Q: What surface does this nanobody cover on its target, a polymerase nucleotidyl transferase domain-containing protein from unclassified Verrucomicrobiota?

Target: MDESLLRAILGKIVEHCRPQRVILFGSRARGDARTDSDVDLLVEMETSDPMPERRRKIRELFHGRRWGLDVLVYTPAEMAQRRGSLASIVGEIEREGRLLYERH

Starting nanobody: QVQLQESGGGLVQAGGSLRLSCAASGRTSSTDAMGWFRQAPGKEREFVAAVRLSDGSTYNADSVKGRFTISRDNAKNTVSLQMNSLKPEDTAVYYCAASAFSELREPLVAYWGQGTQVTVSS

Modelled complex:
């Protein structure tokens, strides 16, 4: 795991978004990432924004980056609705992903 | 997922000692730092001490330096906090915490225990 990159990313997301949880998924969570692999994150947070706006706002925190960022943003209610579904990418991420942050 | 369970809290007189333990279960290989935060009533939660699980290095907050010692079990699933020379200002709920990163800071914490009360009477 590229710890220094992930710490920097997480710190910014926690500061600006105040999420309930942040989960790493994809190749970096599995441990088979290359240096140029995307950073794949699921961010659980309260928001009234439509889906395209949610993604855009988080990506803007990292404008000018030289690495790929793939981010999914769901509210706690949306996460609960999708939890337990075998076909849901959210359920898959909760089972196989690496929890990086949970608000206390 | 990782579950953290604290034990060892209680009431002690000033100058006394207590030892807290935190047992981790579940996907513990996903964590690289474990340690303790504490929160007194009406105050913000503050860092107390941590151990990096990969190499065993430890670090303490200045307020407890020289009095508290964090250690880990060789199995790496349990950390303990030996608290000596306790003062009334050490009274707080003590929370075990775990991070996927090698540093234990609140924005990097993935897992929290339920807390154990430590009360130091004068």
């Amino acid at each position: 795991m590229d710890e220094s990159l992930l710490r920097a990313i997480l710190g910014k997301i926690v500061e600006h978004c105040r999420p309930q949880r942040v989960i790493l998924f994809g190749s970096r969570a599995r441990g088979d990432a290359r240096t140029d692999s995307d950073v794949d994150l699921l961010v659980e947070m309260e928001t009234s924004d439509p889906m395209p706006e949610r993604r855009r706002k988080i990506r803007e925190l990292f404008h000018g980056r030289r690495w790929g960022l793939d981010v999914l943003v769901y509210t706690p209610a949306e996460m609960a609705q999708r939890r337990g579904s075998l076909a849901s990418i959210v359920g898959e991420i909760e089972r196989e992903g690496r929890l990086l942050y949970e608000r206390h | 997922q990782v579950q953290l369970q604290e034990s060892g809290g209680g009431l002690v007189q000033a100058g006394g000692s207590l030892r807290l333990s935190c047992a981790a279960s579940g996907r513990t290989s996903s964590t690289d730092a474990m340690g303790w935060f504490r929160q007194a009533p009406g105050k913000e939660r503050e860092f107390v001490a941590a151990v990096r699980l990969s190499d065993g290095s430890t670090y303490n907050a200045d307020s407890v330096k020289g009095r508290f010692t964090i250690s880990r079990d060789n199995a790496k699933n349990t950390v303990s906090l030996q608290m000596n020379s306790l003062k009334p200002e050490d009274t707080a709920v003590y929370y075990c915490a775990a991070s996927a990163f090698s540093e234990l800071r609140e924005p990097l914490v993935a897992y929290w225990g339920q807390g154990t009360q430590v009360t130091v009477s004068s």

A: It covers the N-terminal helix and the C-terminal strand with its flanking residues, mostly through CDR3. Numbering is sequential along each chain, and mutations are always the binder's. All structures and binding outcomes here are computed predictions, not measurements.

Q: In CDR3, Ser102 hydrogen-bonds to target Glu3, Glu103 forms a salt bridge with target Arg7, and Val109 pairs backbones with target Glu102. Does S102G+E103D+V109A improve or spoil binding?

A: It is predicted to spoil it badly, leaving no reliable pose. Glycine lacks the hydroxyl, aspartate has less reach, and alanine favors strands less, so any could contribute.

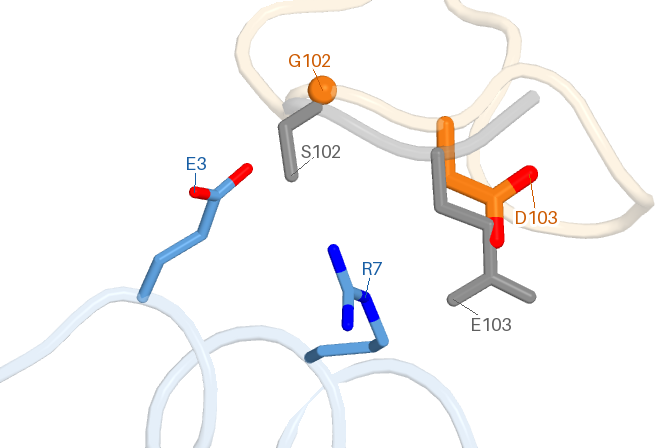
S102G and E103D beside target Glu3 and Arg7, with old side chains gray, new ones orange and target residues blue. In every panel, a dashed line is a polar contact in that particular model; the discussion ignores those that don't recur across predictions.

Q: Ser30 in CDR1 grazes target Arg98, Ala100 in CDR3 grazes the target strand, and Phe101 rests on target Glu3, Leu6, Arg7, Leu10 and Leu100. What would you expect from S30H+A100R+F101R?

A: Expect much weaker binding, with no dependable placement. Two positive charges probably suit this leucine-rich, arginine-flanked patch poorly.

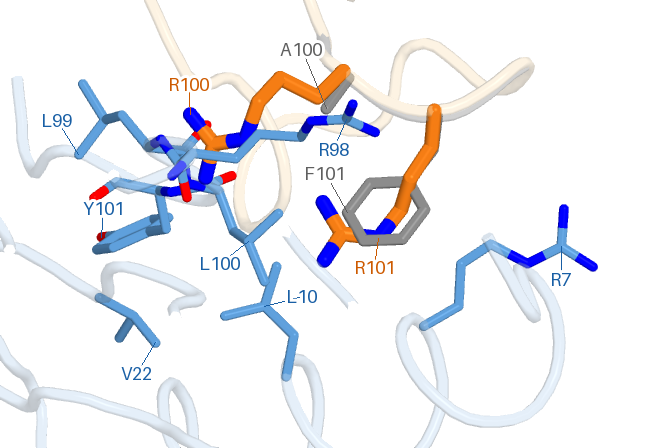
F101R and A100R near target Arg7, Leu10, Arg98 and Leu100.

Q: Is A100F+S102R, replacing that close-set alanine and the serine bonded to target Glu3, going to bind worse?

A: Yes, far worse in the prediction, with no settled pose. Arginine could complement glutamate, but both replacements may be too bulky.

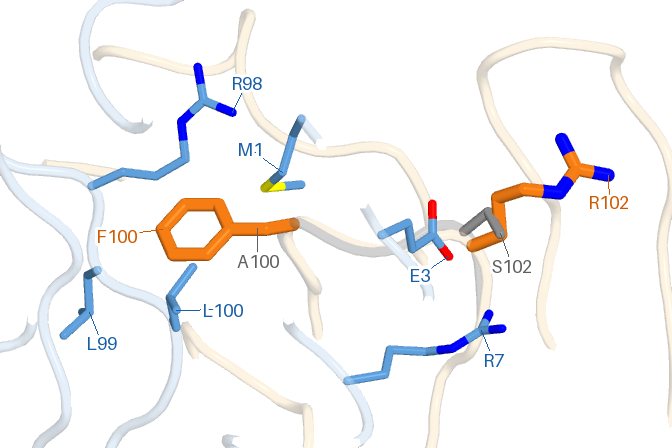
A100F and S102R near target Glu3, Arg7 and Leu100.

Q: Pro107 in CDR3 brushes target Leu10, Val14 and Tyr101. True or false: A100L+P107E+V109G, which also replaces the alanine and valine along the target strand, would favor binding.

A: False; it is predicted to disfavor binding heavily, and placement is uncertain. Leucine may crowd the strand, while glycine may loosen the backbone pairing.

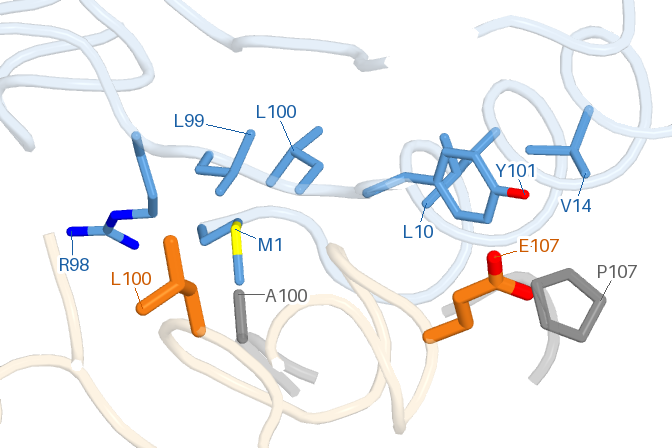
A100L and P107E near target Leu10, Val14, Leu100 and Tyr101.

Q: In CDR3, Leu108 lies against target Arg7, and Ala110 against target Leu99 and Leu100. Does L108N+A110G make a weaker binder?

A: Yes, much weaker by prediction, without a trustworthy pose. Both mutations remove nonpolar surface, a plausible cause.

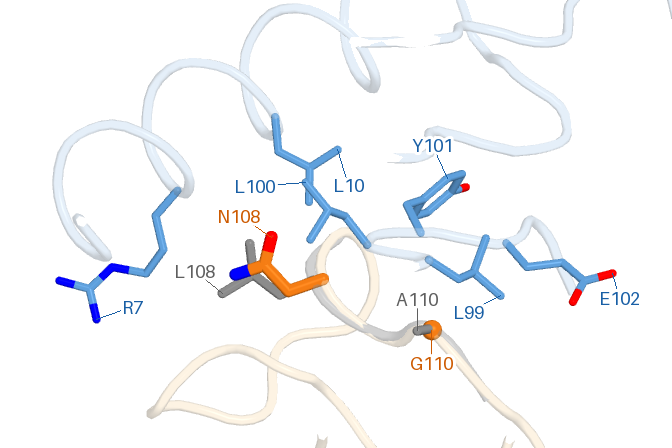
L108N and A110G near target Arg7, Leu10, Leu99 and Leu100.

Q: Ser30 only skims target Arg98, and Thr31 has no lasting contact. What's the verdict on S30R+T31I?

A: Favorable: stronger predicted binding, so this becomes the baseline. Arg30 hydrogen-bonds to the backbone of target Glu96 and Gly97 and lies against target Arg98 despite their like charges. Binder Arg27 trades its bond to target Gly97 for a salt bridge with target Glu96. Arginine's reach probably helps, though Ile31, still without steady contact, could act indirectly.

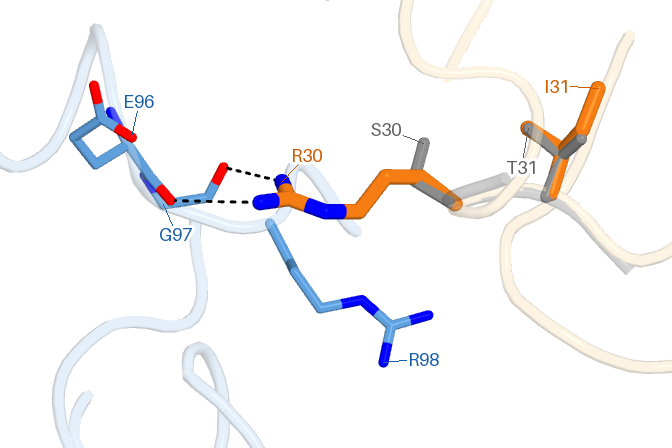
S30R and T31I near target Glu96, Gly97 and Arg98.

Q: Does R27W+A110L, replacing that CDR1 salt bridge and the alanine against the target's strand leucines, improve or spoil binding?

A: It spoils predicted binding severely, and no convincing pose emerges. Tryptophan cannot form the salt bridge, and leucine may not fit.

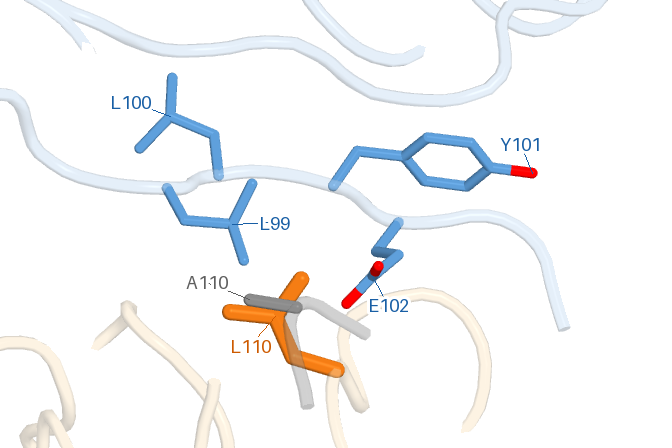
A110L beside target Leu99, Leu100, Tyr101 and Glu102.

Q: What would you expect from P107W+A110F, at the proline brushing target Val14 and the alanine against target Leu99 and Leu100?

A: Expect far weaker binding, with the pose unresolved. A ring at 110 may hold the binder off the strand, though tryptophan could share the blame.

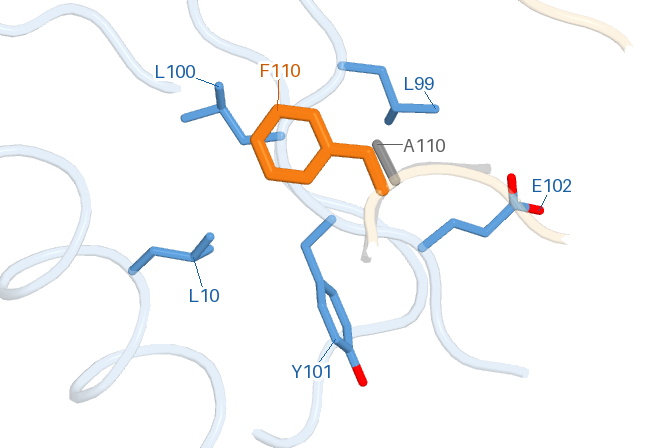
A110F near target Leu10, Leu99, Leu100 and Tyr101.

Q: Phe101 spans the target's helix and Leu100, while Leu108 now touches target Arg7 and Leu10. Is F101L+L108F going to bind worse?

A: No, it is predicted to bind better and becomes the baseline. Leu101 keeps only target Glu3 and Arg7, and Phe108 has the same partners as before. The ring may cover them more fully, but the contacts alone don't explain the gain.

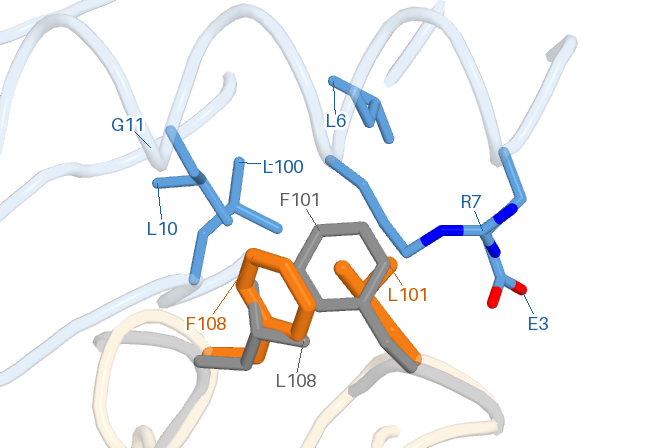
F101L and L108F near target Glu3, Arg7, Leu10 and Leu100.

Q: Arg27 now bonds to the backbone of target Arg95, Arg30 to that of target Glu96 and Gly97, and Phe108 lies on the helix. True or false: R27Q+R30P+F108Y would favor binding.

A: False; predicted binding falls sharply, with no credible pose. Proline cannot donate those hydrogen bonds, glutamine is shorter, and tyrosine may bury a hydroxyl.

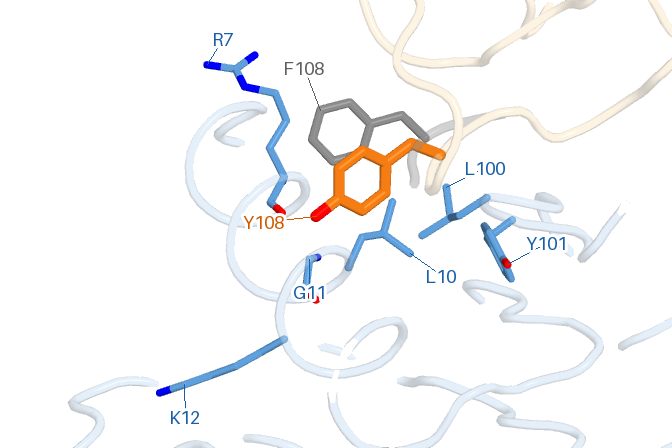
F108Y near target Arg7, Leu10, Gly11 and Tyr101.

Q: Leu101 touches target Glu3 and Arg7, and Phe108 touches target Arg7 and Leu10. Does L101F+F108M make a weaker binder?

A: Yes, predicted binding is weaker. Phe101 regains its wider contacts and Met108 keeps the same partners. However, binder Glu103 loses its salt bridge with target Arg7, and binder Arg105 approaches that like charge. Those shifts, or losing the ring at 108, may explain it.

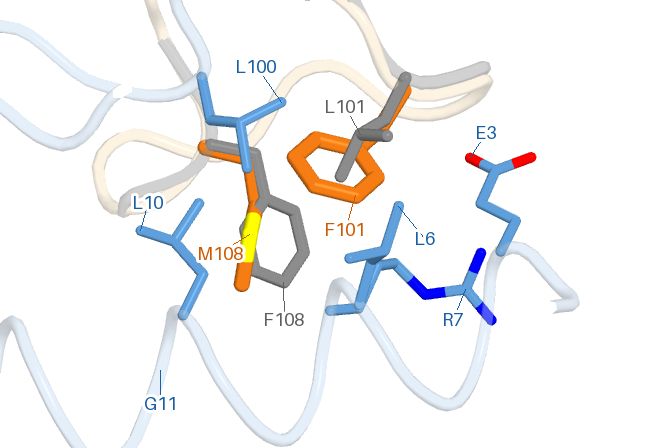
L101F and F108M near target Leu6, Arg7, Leu10 and Leu100.

Q: Arg30 bonds to the target backbone, and Tyr111 in CDR3 leans on target Leu99. What's the verdict on R30G+Y111N?

A: Unfavorable: much weaker predicted binding and no firm placement. Losing both the arginine's bonds and the aromatic cover probably costs too much.

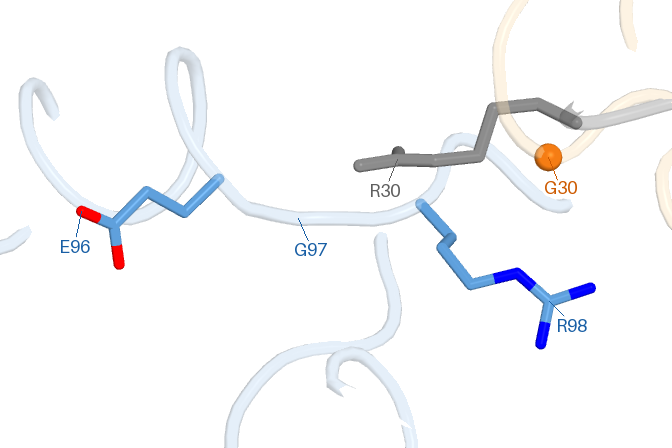
R30G beside target Glu96, Gly97 and Arg98.

Q: Does L101V+F108S, at the two side chains flanking target Arg7, improve or spoil binding?

A: It is predicted to spoil it greatly, leaving the pose doubtful. The shorter side chains probably cover too little of the helix.

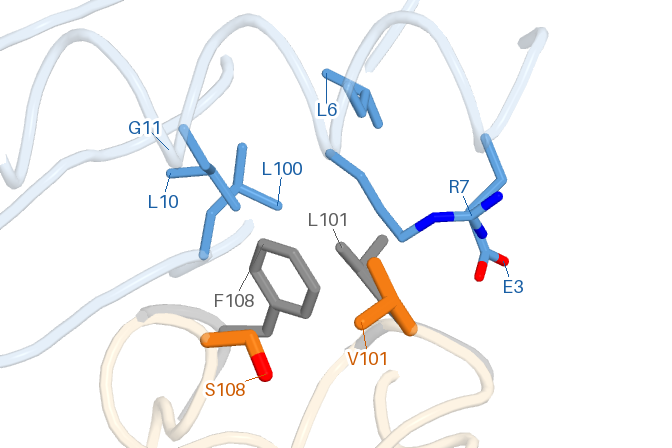
L101V and F108S near target Glu3, Arg7 and Leu10.

Q: What would you expect from R27Y+A110L, given Arg27's bond to target Arg95 and Ala110's contact with the strand leucines?

A: Expect much weaker binding, with no reliable pose. This resembles R27W+A110L, so the lost arginine and possible crowding remain inseparable.

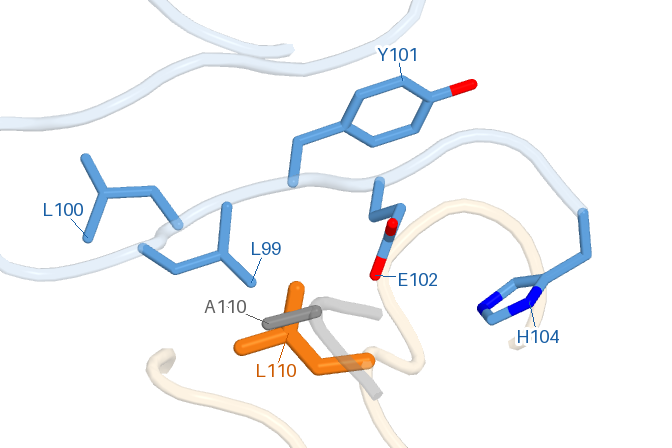
A110L near target Leu99, Leu100, Glu102 and His104.

Q: Arg27 bonds to target Arg95, Pro107 now rests on target Val14, and Tyr111 on target Leu99. Is R27K+P107F+Y111F going to bind worse?

A: Yes, far worse as modelled, and placement is uncertain. Lysine keeps the charge and Phe111 the ring, so the earlier contacts offer no clear culprit.

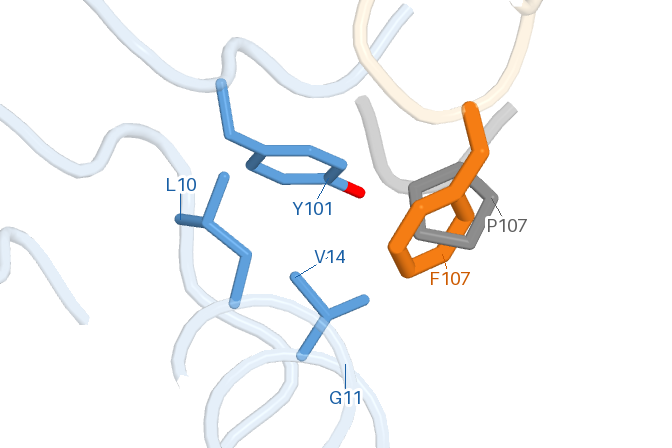
P107F near target Leu10, Gly11, Val14 and Tyr101.

Q: Ala100 skims the target strand, and Ser102 bonds to target Glu3. True or false: A100N+S102K would favor binding.

A: False; it is expected to disfavor binding strongly, with no settled pose. As with A100F+S102R, a positive charge near the glutamate seems not to compensate for added bulk or the lost hydroxyl.

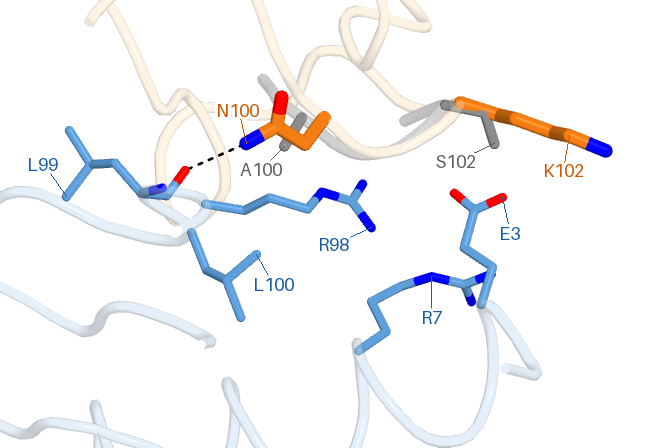
A100N and S102K near target Glu3, Arg7 and Leu100.

Q: Leu101 touches target Glu3 and Arg7, Glu106 in CDR3 grazes target Tyr101, and Pro107 rests on target Val14. Does L101F+E106K+P107F make a weaker binder?

A: No, a stronger one by prediction, and it becomes the baseline. Phe101 recovers target Leu6, Leu10 and Leu100, Lys106 only brushes target Arg7, and Phe107 has no steady contact. Binder Ala100 settles on target Leu100, and Phe108 moves from target Arg7 toward Gly11. Binder Glu103 loses its salt bridge but gains a backbone hydrogen bond to target Glu3.

The loop may sit better overall. L101F and P107F each appeared in a losing variant too, so context seems to matter, and no mutation earns sole credit.

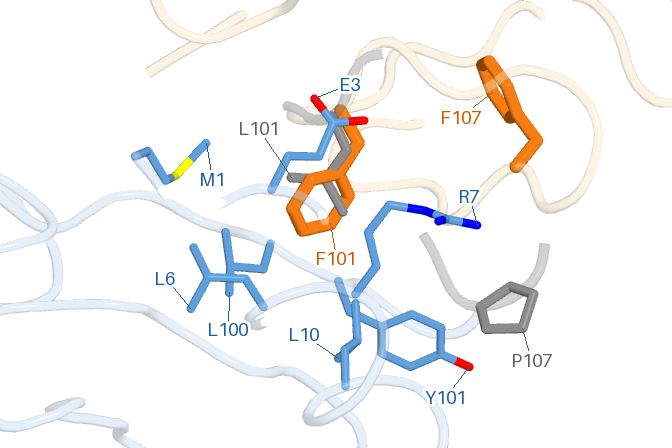
L101F and P107F near target Leu6, Leu10, Leu100 and Tyr101.

Q: Which design comes out best?

A: This latest variant, which is the start plus S30R+T31I+E106K+P107F+L108F. Its predicted binding is far better than the start's, and its interface is modelled confidently.

Final nanobody: QVQLQESGGGLVQAGGSLRLSCAASGRTSRIDAMGWFRQAPGKEREFVAAVRLSDGSTYNADSVKGRFTISRDNAKNTVSLQMNSLKPEDTAVYYCAASAFSELRKFFVAYWGQGTQVTVSS

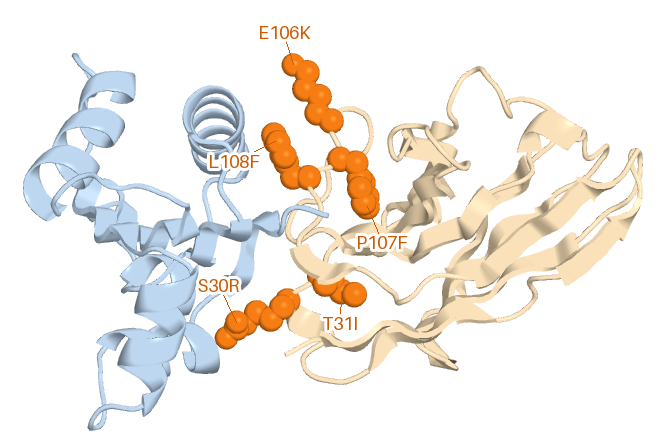
The whole final complex, with the target pale blue, the binder pale orange and side chains that differ from the start as orange spheres.

Q: What does this target want from a binder?

A: The predictions favor large nonpolar side chains at binder positions 101 and 108, best as two phenylalanines covering the target's helix around Leu10. Along the target strand, they favor small alanines at binder 100 and 110, Val109 pairing backbones with target Glu102, and Tyr111 over target Leu99. Binder Ser102 supplies a compact hydrogen-bond partner for target Glu3, while Arg27 and Arg30 reach the target backbone from Arg95 to Gly97. In the framework, Gln1 bonds near that stretch, and Arg45 and Trp112 cover target His104. The salt bridge to target Arg7 appears dispensable.

Since mutations always came in groups, the cautions are inferences: avoid enlarging binder 100, 102 or 110, putting glycine in the strand-facing segment, placing small or polar side chains at 101 and 108, or giving up the CDR1 arginines.